# Side-chain swaps in a minibinder against a Hyphomicrobiales RNA-binding protein

The target is an RNA-binding protein from Hyphomicrobiales, possibly a single domain of it.

Target sequence: MGNERQRIDKWLWHARIVRTRSDAARLVEAGHTRVNGQRVTAPGHALRLGDVVTVALDRSVRVIEVAGFCERRGSPRDAVVTYRSLEPGA

Starting binder sequence: EKEKIREMEKVAEKLLKELLEKFKGLNEDEINKEAEKIAKELGVELKKPGVTKEYVVVFLLVRGFIFVFVFKKENGKYKGTASVFPWPPNQ

All structures and outcomes described here are computed predictions, and none comes from an experiment.

## 1. Lys2Glu and Thr81His

Computationally, the binder carrying Lys2Glu and Thr81His binds more favorably than the starting design. In the binder's first helix, Lys2 has no lasting partner, whereas Glu2 forms a salt bridge with target Arg39. On the fourth strand, Thr81 rests against target Gly37 alone. The larger His81 also reaches target Asn36 and Val52 and hydrogen-bonds to the Gly37 backbone, while binder Val70 gains contact with Val52. Either swap could explain the gain, and both are carried forward in the running best.

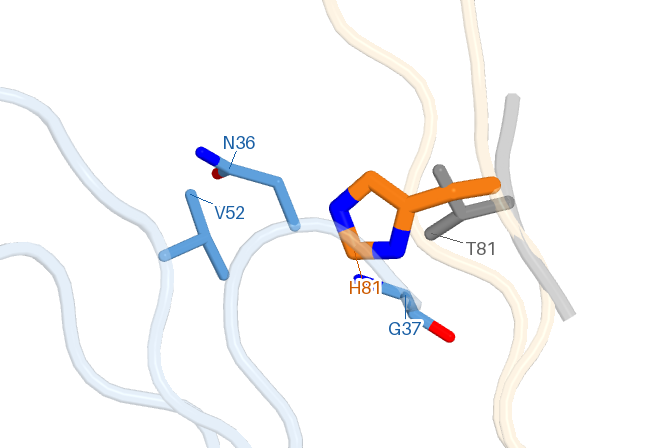
Close-up of Thr81His, with the old side chain in gray, the new one in orange, and target Asn36, Gly37 and Val52 in blue. In every panel, a dashed line is a polar contact in that particular model; a bond that most other predictions lack is treated as absent in the text.

## 2. His81Gln and Phe85Asn

With His81Gln and Phe85Asn, predicted affinity is greatly diminished versus the running best. Gln81 keeps the hydrogen bond to the target Gly37 backbone but loses target Val52. Further along the fourth strand, the Phe85 ring covers target His32, Arg34, Thr54 and Ala56, of which the small, polar Asn85 reaches only Ala56. Uncovering this patch is a plausible cause, although the effects of the swaps are not separated. Neither is kept.

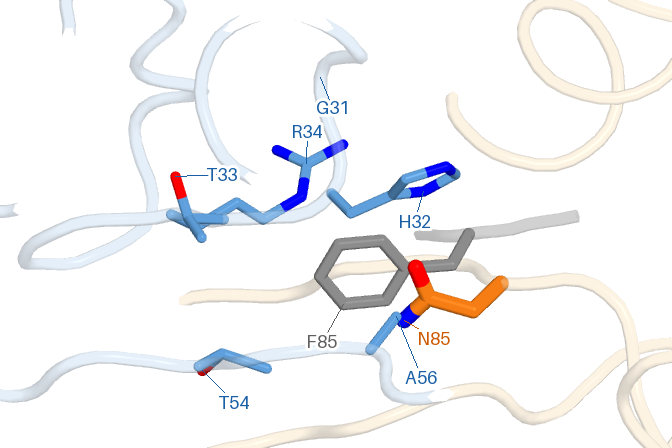
Phe85Asn with target Gly31, His32, Thr33, Arg34, Thr54 and Ala56.

## 3. Glu36Lys

With Glu36Lys included, the binder is expected to track the running best closely. The position lies in the binder's second helix, and neither side chain makes lasting contact with the target. Reversing a charge away from the interface appears to matter little here, and Glu36 stays.

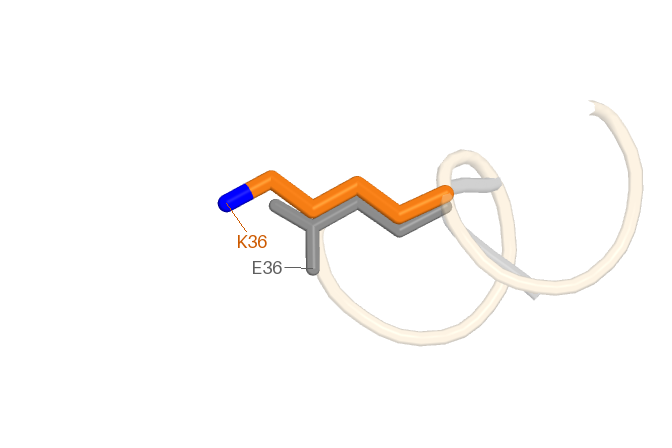
Glu36Lys, with no target residue near enough to be drawn.

## 4. Tyr55Lys and Phe59Asp

The modelled grip of the Tyr55Lys and Phe59Asp variant on the target loosens. Both positions are on the binder's second strand. Tyr55 hydrogen-bonds to target Glu65 and lies against Leu86. Lys55 keeps the Leu86 contact and forms a salt bridge with Glu65, but brings its positive charge close to target Arg84. Phe59 touches target Val61, Val63, Glu87 and Pro88, and Asp59 holds none of them. Charge repulsion or lost aromatic surface at either position could contribute, and the pair is dropped.

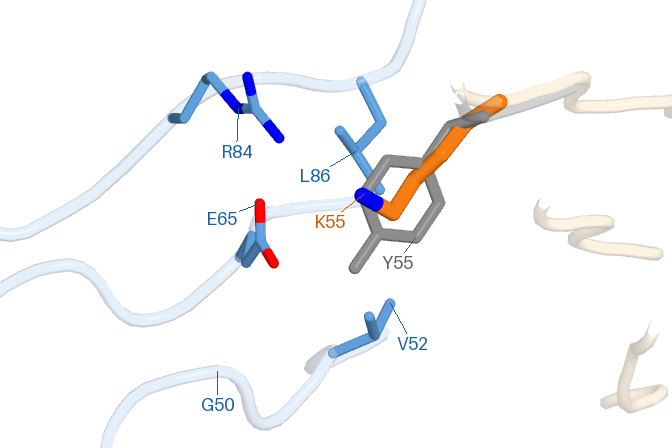
Tyr55Lys with target Gly50, Val52, Glu65, Arg84 and Leu86.

## 5. Phe59Lys

Phe59Lys, compared with the running best, is predicted to preserve affinity for the target. The ring's contacts with target Val61, Val63, Glu87 and Pro88 give way to a hydrogen bond with the Val61 backbone and a salt bridge with Glu87. These polar interactions may offset the lost packing, or the ring may contribute little to begin with. The running best keeps Phe59.

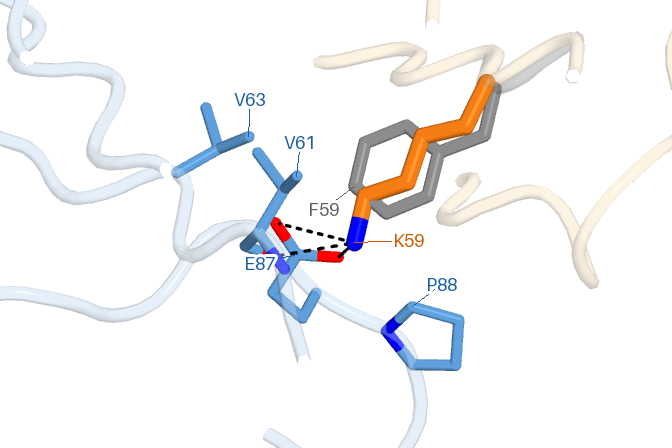
Phe59Lys with target Val61, Val63, Glu87 and Pro88.

## 6. Pro49Ile

In the computation, the binder carrying Pro49Ile binds more favorably than the running best. On the binder's first strand, proline and isoleucine alike only graze target Pro88. The neighboring binder Lys48, however, now lies against Pro88 and hydrogen-bonds to its backbone, and binder Asn90 meets target Asp58. Binder Val57, Phe59 and Ile66 lose contact with target Val63, Pro88 and Val61, respectively. Proline restricts the backbone and suits strands poorly, so isoleucine may help by positioning its neighbor. Ile49 is carried forward.

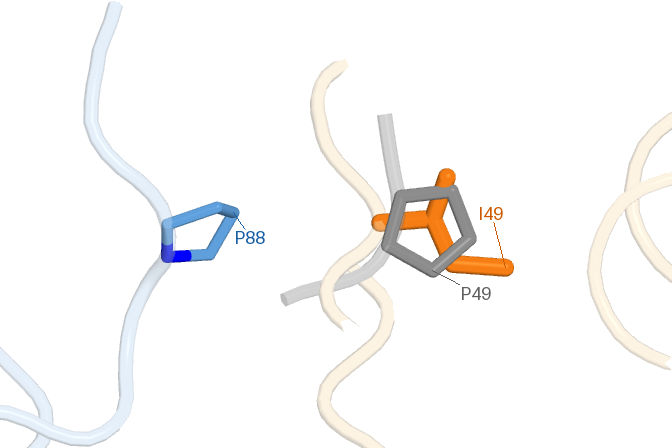
Pro49Ile beside target Pro88.

## 7. Glu1Ser and Val62Ile

For Glu1Ser with Val62Ile, computed affinity is improved over the running best. Neither position, at the binder's amino terminus and on its second strand, holds the target before or after the swap. Elsewhere, binder Ile66 regains target Val61 and binder Trp87 gains target Arg59, while binder Asn90 leaves target Asp58. Direct contacts do not explain the improvement, which may be indirect. Both swaps join the running best.

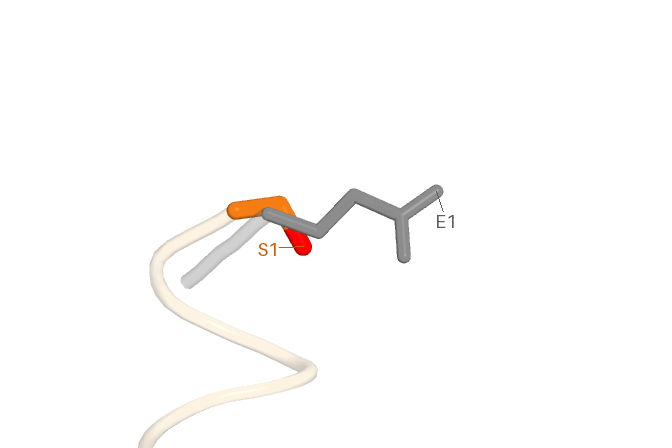
Glu1Ser, with no target residue close enough to show.

## 8. Phe59Leu and His81Ser

As long as Phe59Leu and His81Ser are both included, the binder is expected to underperform the running best. Leu59 still touches target Val61 but no longer Val63 or Glu87. The short Ser81 only brushes target Asn36 and Gly37, giving up the histidine's backbone hydrogen bond and its contact with target Val52. Binder Ser83 also loses target Thr54. Reduced coverage by the smaller side chains probably accounts for the decline, and neither is kept.

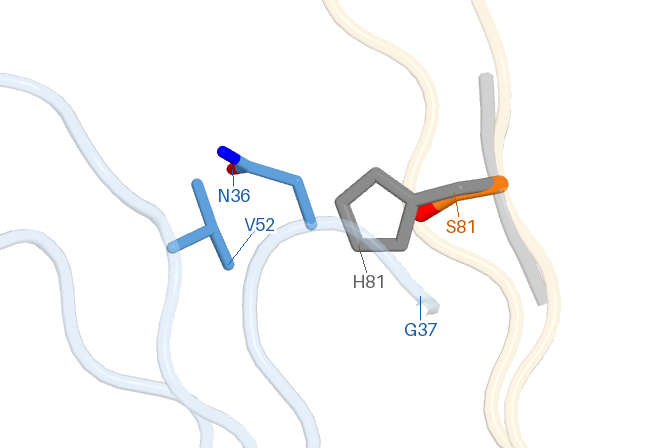
His81Ser with target Asn36, Gly37 and Val52.

## 9. Glu2Lys and His81Gln

With Glu2Lys and His81Gln, the binder's predicted grip on the target loosens. Returning to Lys2 removes that position's salt bridge with target Arg39. Gln81 here reproduces the histidine's contacts with target Asn36, Gly37 and Val52, including the hydrogen bond. New salt bridges, from binder Glu9 to target Arg39 and from binder Lys72 to target Glu65, do not make up the difference. The contacts suggest that Glu2 matters, but a cost from losing the histidine ring cannot be excluded. The running best stands.

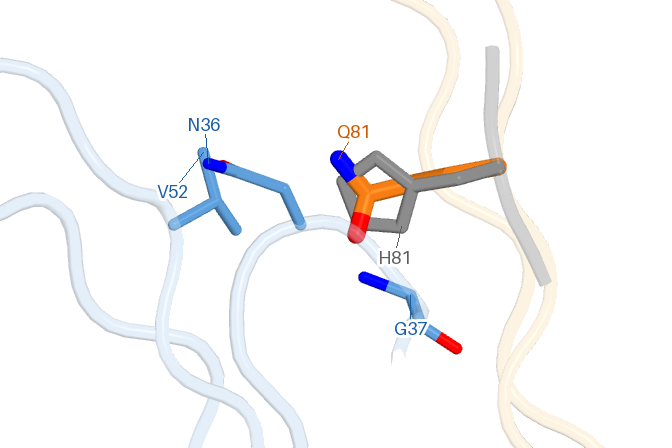
His81Gln with target Asn36, Gly37 and Val52.

## 10. Ser83Gln and Pro89Ile

Ser83Gln and Pro89Ile together are predicted to reduce affinity sharply from the running best. On the fourth strand, Gln83 keeps serine's contacts with target Arg34 and Thr54 and adds a hydrogen bond to Thr54. In the binder's last loop, Pro89 skims target His32, Leu57 and Asp58, whereas Ile89 settles on target Ala56.

Although some packing is gained elsewhere, binder Glu2, Ile66 and Val68 lose target Arg39, Val61 and Thr54, respectively, and binder Glu54 approaches the like-charged target Glu65. Extra bulk at position 83 or a less rigid loop may disturb the wider fit. Both swaps are discarded.

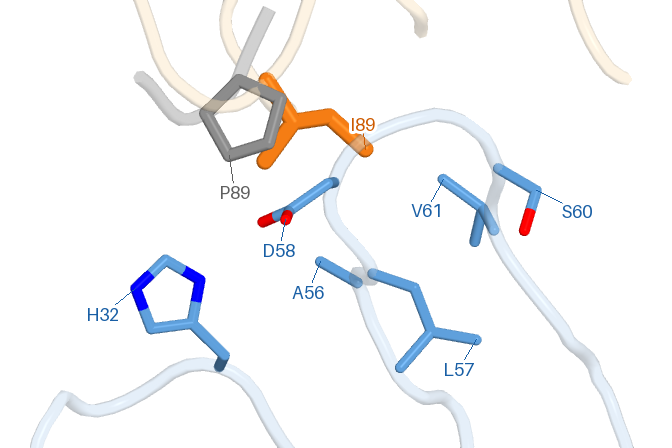
Pro89Ile with target His32, Ala56, Leu57, Asp58, Ser60 and Val61.

## 11. Phe85Gln and Trp87Tyr

Computationally, the binder carrying Phe85Gln and Trp87Tyr binds far less favorably than the running best. Phe85 spans target His32, Thr33, Arg34, Thr54 and Ala56, while Gln85 touches only Ala56 and Val61. In the following binder loop, Trp87 lies across target Arg59, Ser60 and Val61, but Tyr87 finds no stable partner. Binder Glu2, Ile66 and Val68 again lose their contacts. The large rings probably help seat the binder, though their separate shares are unknown, and both remain in the running best.

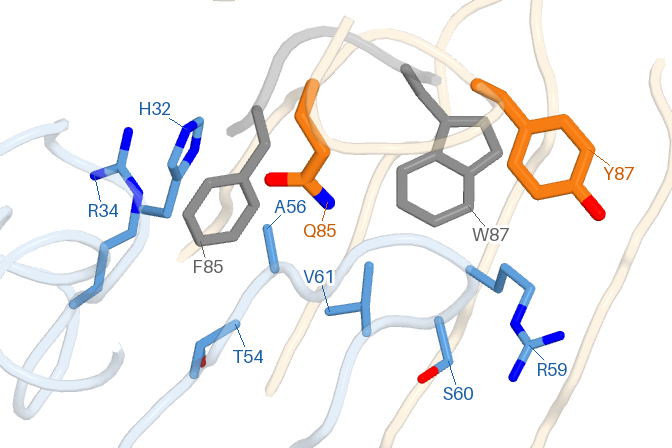
Phe85Gln and Trp87Tyr with target His32, Arg34, Thr54, Ala56, Arg59, Ser60 and Val61.

## 12. Glu9Lys and Ser83Glu

With Glu9Lys and Ser83Glu, modelled affinity is diminished versus the running best. Glu9, in the first helix, lies against target Arg34 and forms a salt bridge with it. Lys9 shares the arginine's charge and does neither. Glu83 touches Arg34 without replacing the salt bridge and loses target Thr54, and the contacts of binder Glu2, Ile66 and Val68 also lapse. The charge reversal, the longer side chain at position 83 or both may be responsible. Neither swap is kept.

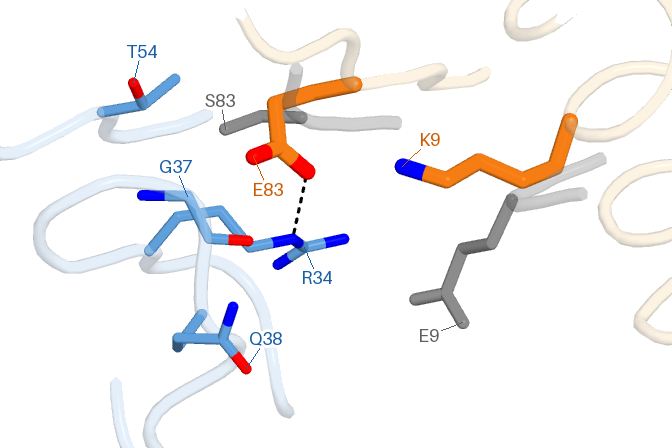
Ser83Glu and Glu9Lys with target Arg34, Gly37, Gln38 and Thr54.

## 13. Glu9Asp and Phe59Ile

With Glu9Asp and Phe59Ile included, the binder is predicted to track the running best closely. The shorter Asp9 no longer lies against target Arg34 but keeps the salt bridge. Ile59 gives up the ring's contacts with target Val61, Val63 and Glu87. Unless the swaps offset each other, charge matters more than length at position 9, and the packing at position 59 is dispensable. The running best is unchanged.

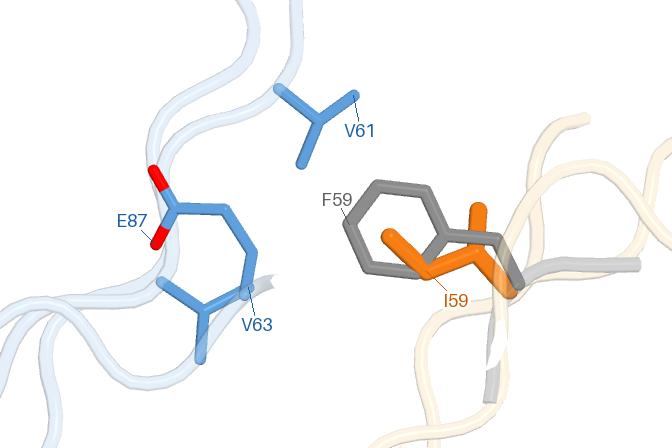
Phe59Ile with target Val61, Val63 and Glu87.

## 14. Val70Leu

The computed grip of the Val70Leu variant on the target neither tightens nor loosens. From the third strand, Val70 just reaches target Val52, Val63 and Leu86, and the longer Leu70 makes fuller contact with Val52 and Leu86. Binder Tyr55 moves its hydrogen bond from target Glu65 to the Leu86 backbone, and binder Lys72 pairs with Glu65 while nearing the like-charged target Arg84. Gains and costs may cancel, and Val70 stays.

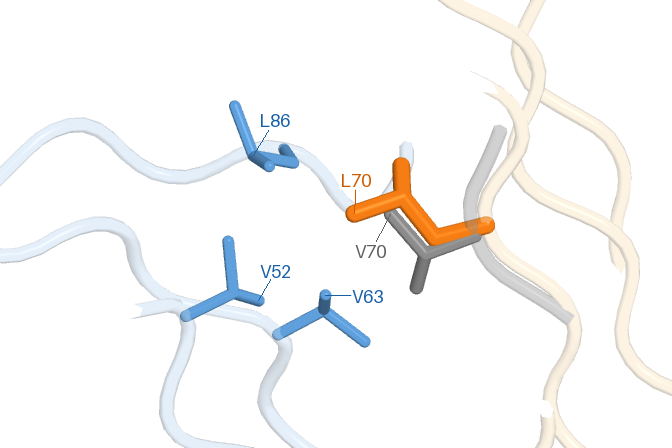
Val70Leu with target Val52, Val63 and Leu86.

## 15. Val70Phe and Ser83Leu

Val70Phe with Ser83Leu, compared with the running best, is predicted to reduce affinity greatly. Phe70 presses against target Val52 and Val63, and Leu83 keeps serine's partners, target Arg34 and Thr54. The binder as a whole shifts, however. Its Glu2 and Glu9 lose their salt bridges to target Arg39 and Arg34, and its Lys48 loses the hydrogen bond to target Pro88. The added bulk probably does not fit in the original orientation, and the pair is dropped.

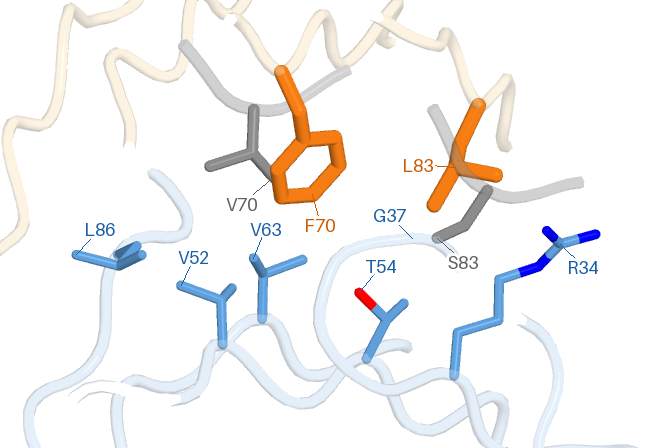
Ser83Leu and Val70Phe with target Arg34, Gly37, Val52, Thr54, Val63 and Leu86.

## 16. Val57Trp

As modelled, the binder carrying Val57Trp binds much less favorably than the running best. Val57, on the second strand, rests on target Leu86, and Trp57 extends to Glu87 and Pro88 as well. Binder Tyr55 gains target Val52, but binder Lys48 loses its hydrogen bond to Pro88, and binder Glu54 nears the like-charged target Glu65. The indole may crowd the target's carboxy-terminal loop, so that touching more residues yields a poorer fit. Val57 is retained.

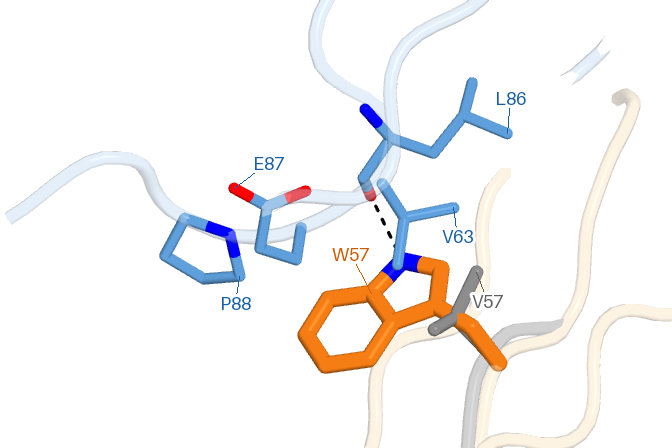
Val57Trp with target Val63, Leu86, Glu87 and Pro88.

## 17. Ile5Thr and Phe85Leu

For Ile5Thr with Phe85Leu, predicted affinity falls far below that of the running best. In the first helix, Ile5 grazes target Arg34, and Thr5 has similarly faint contact with Arg34 and Arg39. Leu85 keeps target Arg34 and Ala56 but loses His32, Thr33 and Thr54, and binder Ile66 leaves target Val61. The contacts suggest that hydrophobicity alone cannot replace a broad, flat ring at position 85, though Thr5 could also weaken its helix. Neither swap is kept.

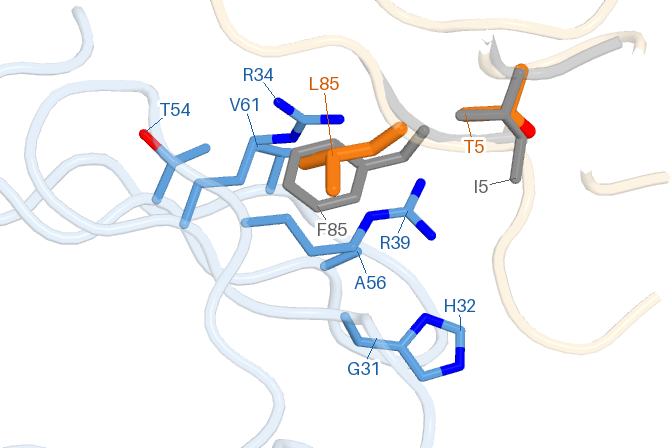
Phe85Leu and Ile5Thr with target Gly31, His32, Arg34, Arg39, Thr54, Ala56 and Val61.

## 18. Lys48Arg

With Lys48Arg included, the binder is expected to stay level with the running best. On the first strand, Arg48 keeps the positive charge and the contact with target Pro88, but lacks lysine's hydrogen bond to the Pro88 backbone. That bond therefore seems dispensable on its own. Lys48 stays.

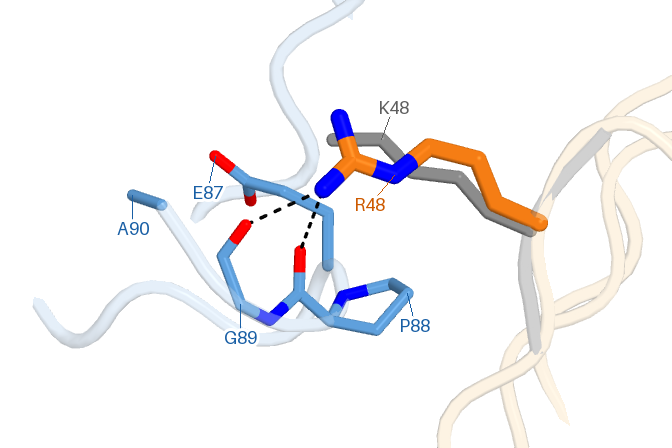
Lys48Arg with target Glu87, Pro88, Gly89 and Ala90.

## 19. Ile49Phe

The predicted grip of the Ile49Phe variant on the target loosens. Both side chains only skim target Pro88, so the contacts do not explain the loss. Isoleucine outperforms both proline and phenylalanine here, perhaps because a compact, beta-branched residue better supports the binder's first strand. Ile49 is retained.

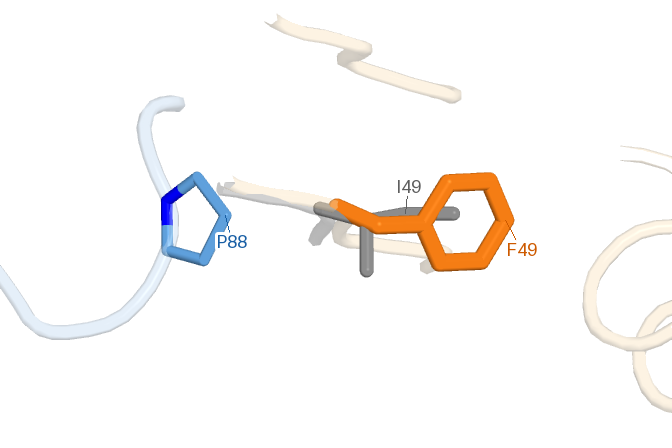
Ile49Phe beside target Pro88.

## The final design and what the target favors

The overall best is variant 7, which carries Glu1Ser, Lys2Glu, Pro49Ile, Val62Ile and Thr81His. It is predicted to bind far better than the starting design, and its interface is modelled with confidence.

Final binder sequence: SEEKIREMEKVAEKLLKELLEKFKGLNEDEINKEAEKIAKELGVELKKIGVTKEYVVVFLLIRGFIFVFVFKKENGKYKGHASVFPWPPNQ

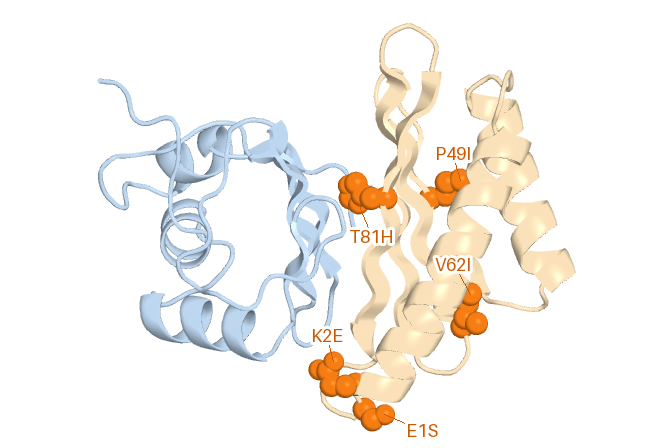
The whole final complex, with the target in pale blue, the binder in pale orange and the side chains that differ from the start as orange spheres.

The predictions favor an interface centered on the binder's fourth strand and the loop after it. Phe85 covers target His32 to Arg34, Thr54 and Ala56, and Trp87 covers target Arg59 to Val61. His81 hydrogen-bonds to the target Gly37 backbone, the small Ser83 fits against target Arg34 and Thr54, and Val84 adds a backbone hydrogen bond to Arg34. Every variant that replaces His81, Ser83, Phe85 or Trp87 fares worse, although each also carries a second swap.

Around this center, the predictions favor acidic residues at binder positions 2 and 9, facing target Arg39 and Arg34, and isoleucine at position 49. Modest aliphatic side chains suit binder positions 57 and 70, near target Leu86. Binder position 59 tolerates lysine or isoleucine, and position 48 accepts arginine.

The predictions argue against giving up the large aromatic rings at binder positions 85 and 87, placing lysine at position 2 or 9, enlarging Ser83, or putting a bulky ring at position 49 or 57. On this target, added local contact is a poor trade when it disturbs the rest of the modelled interface.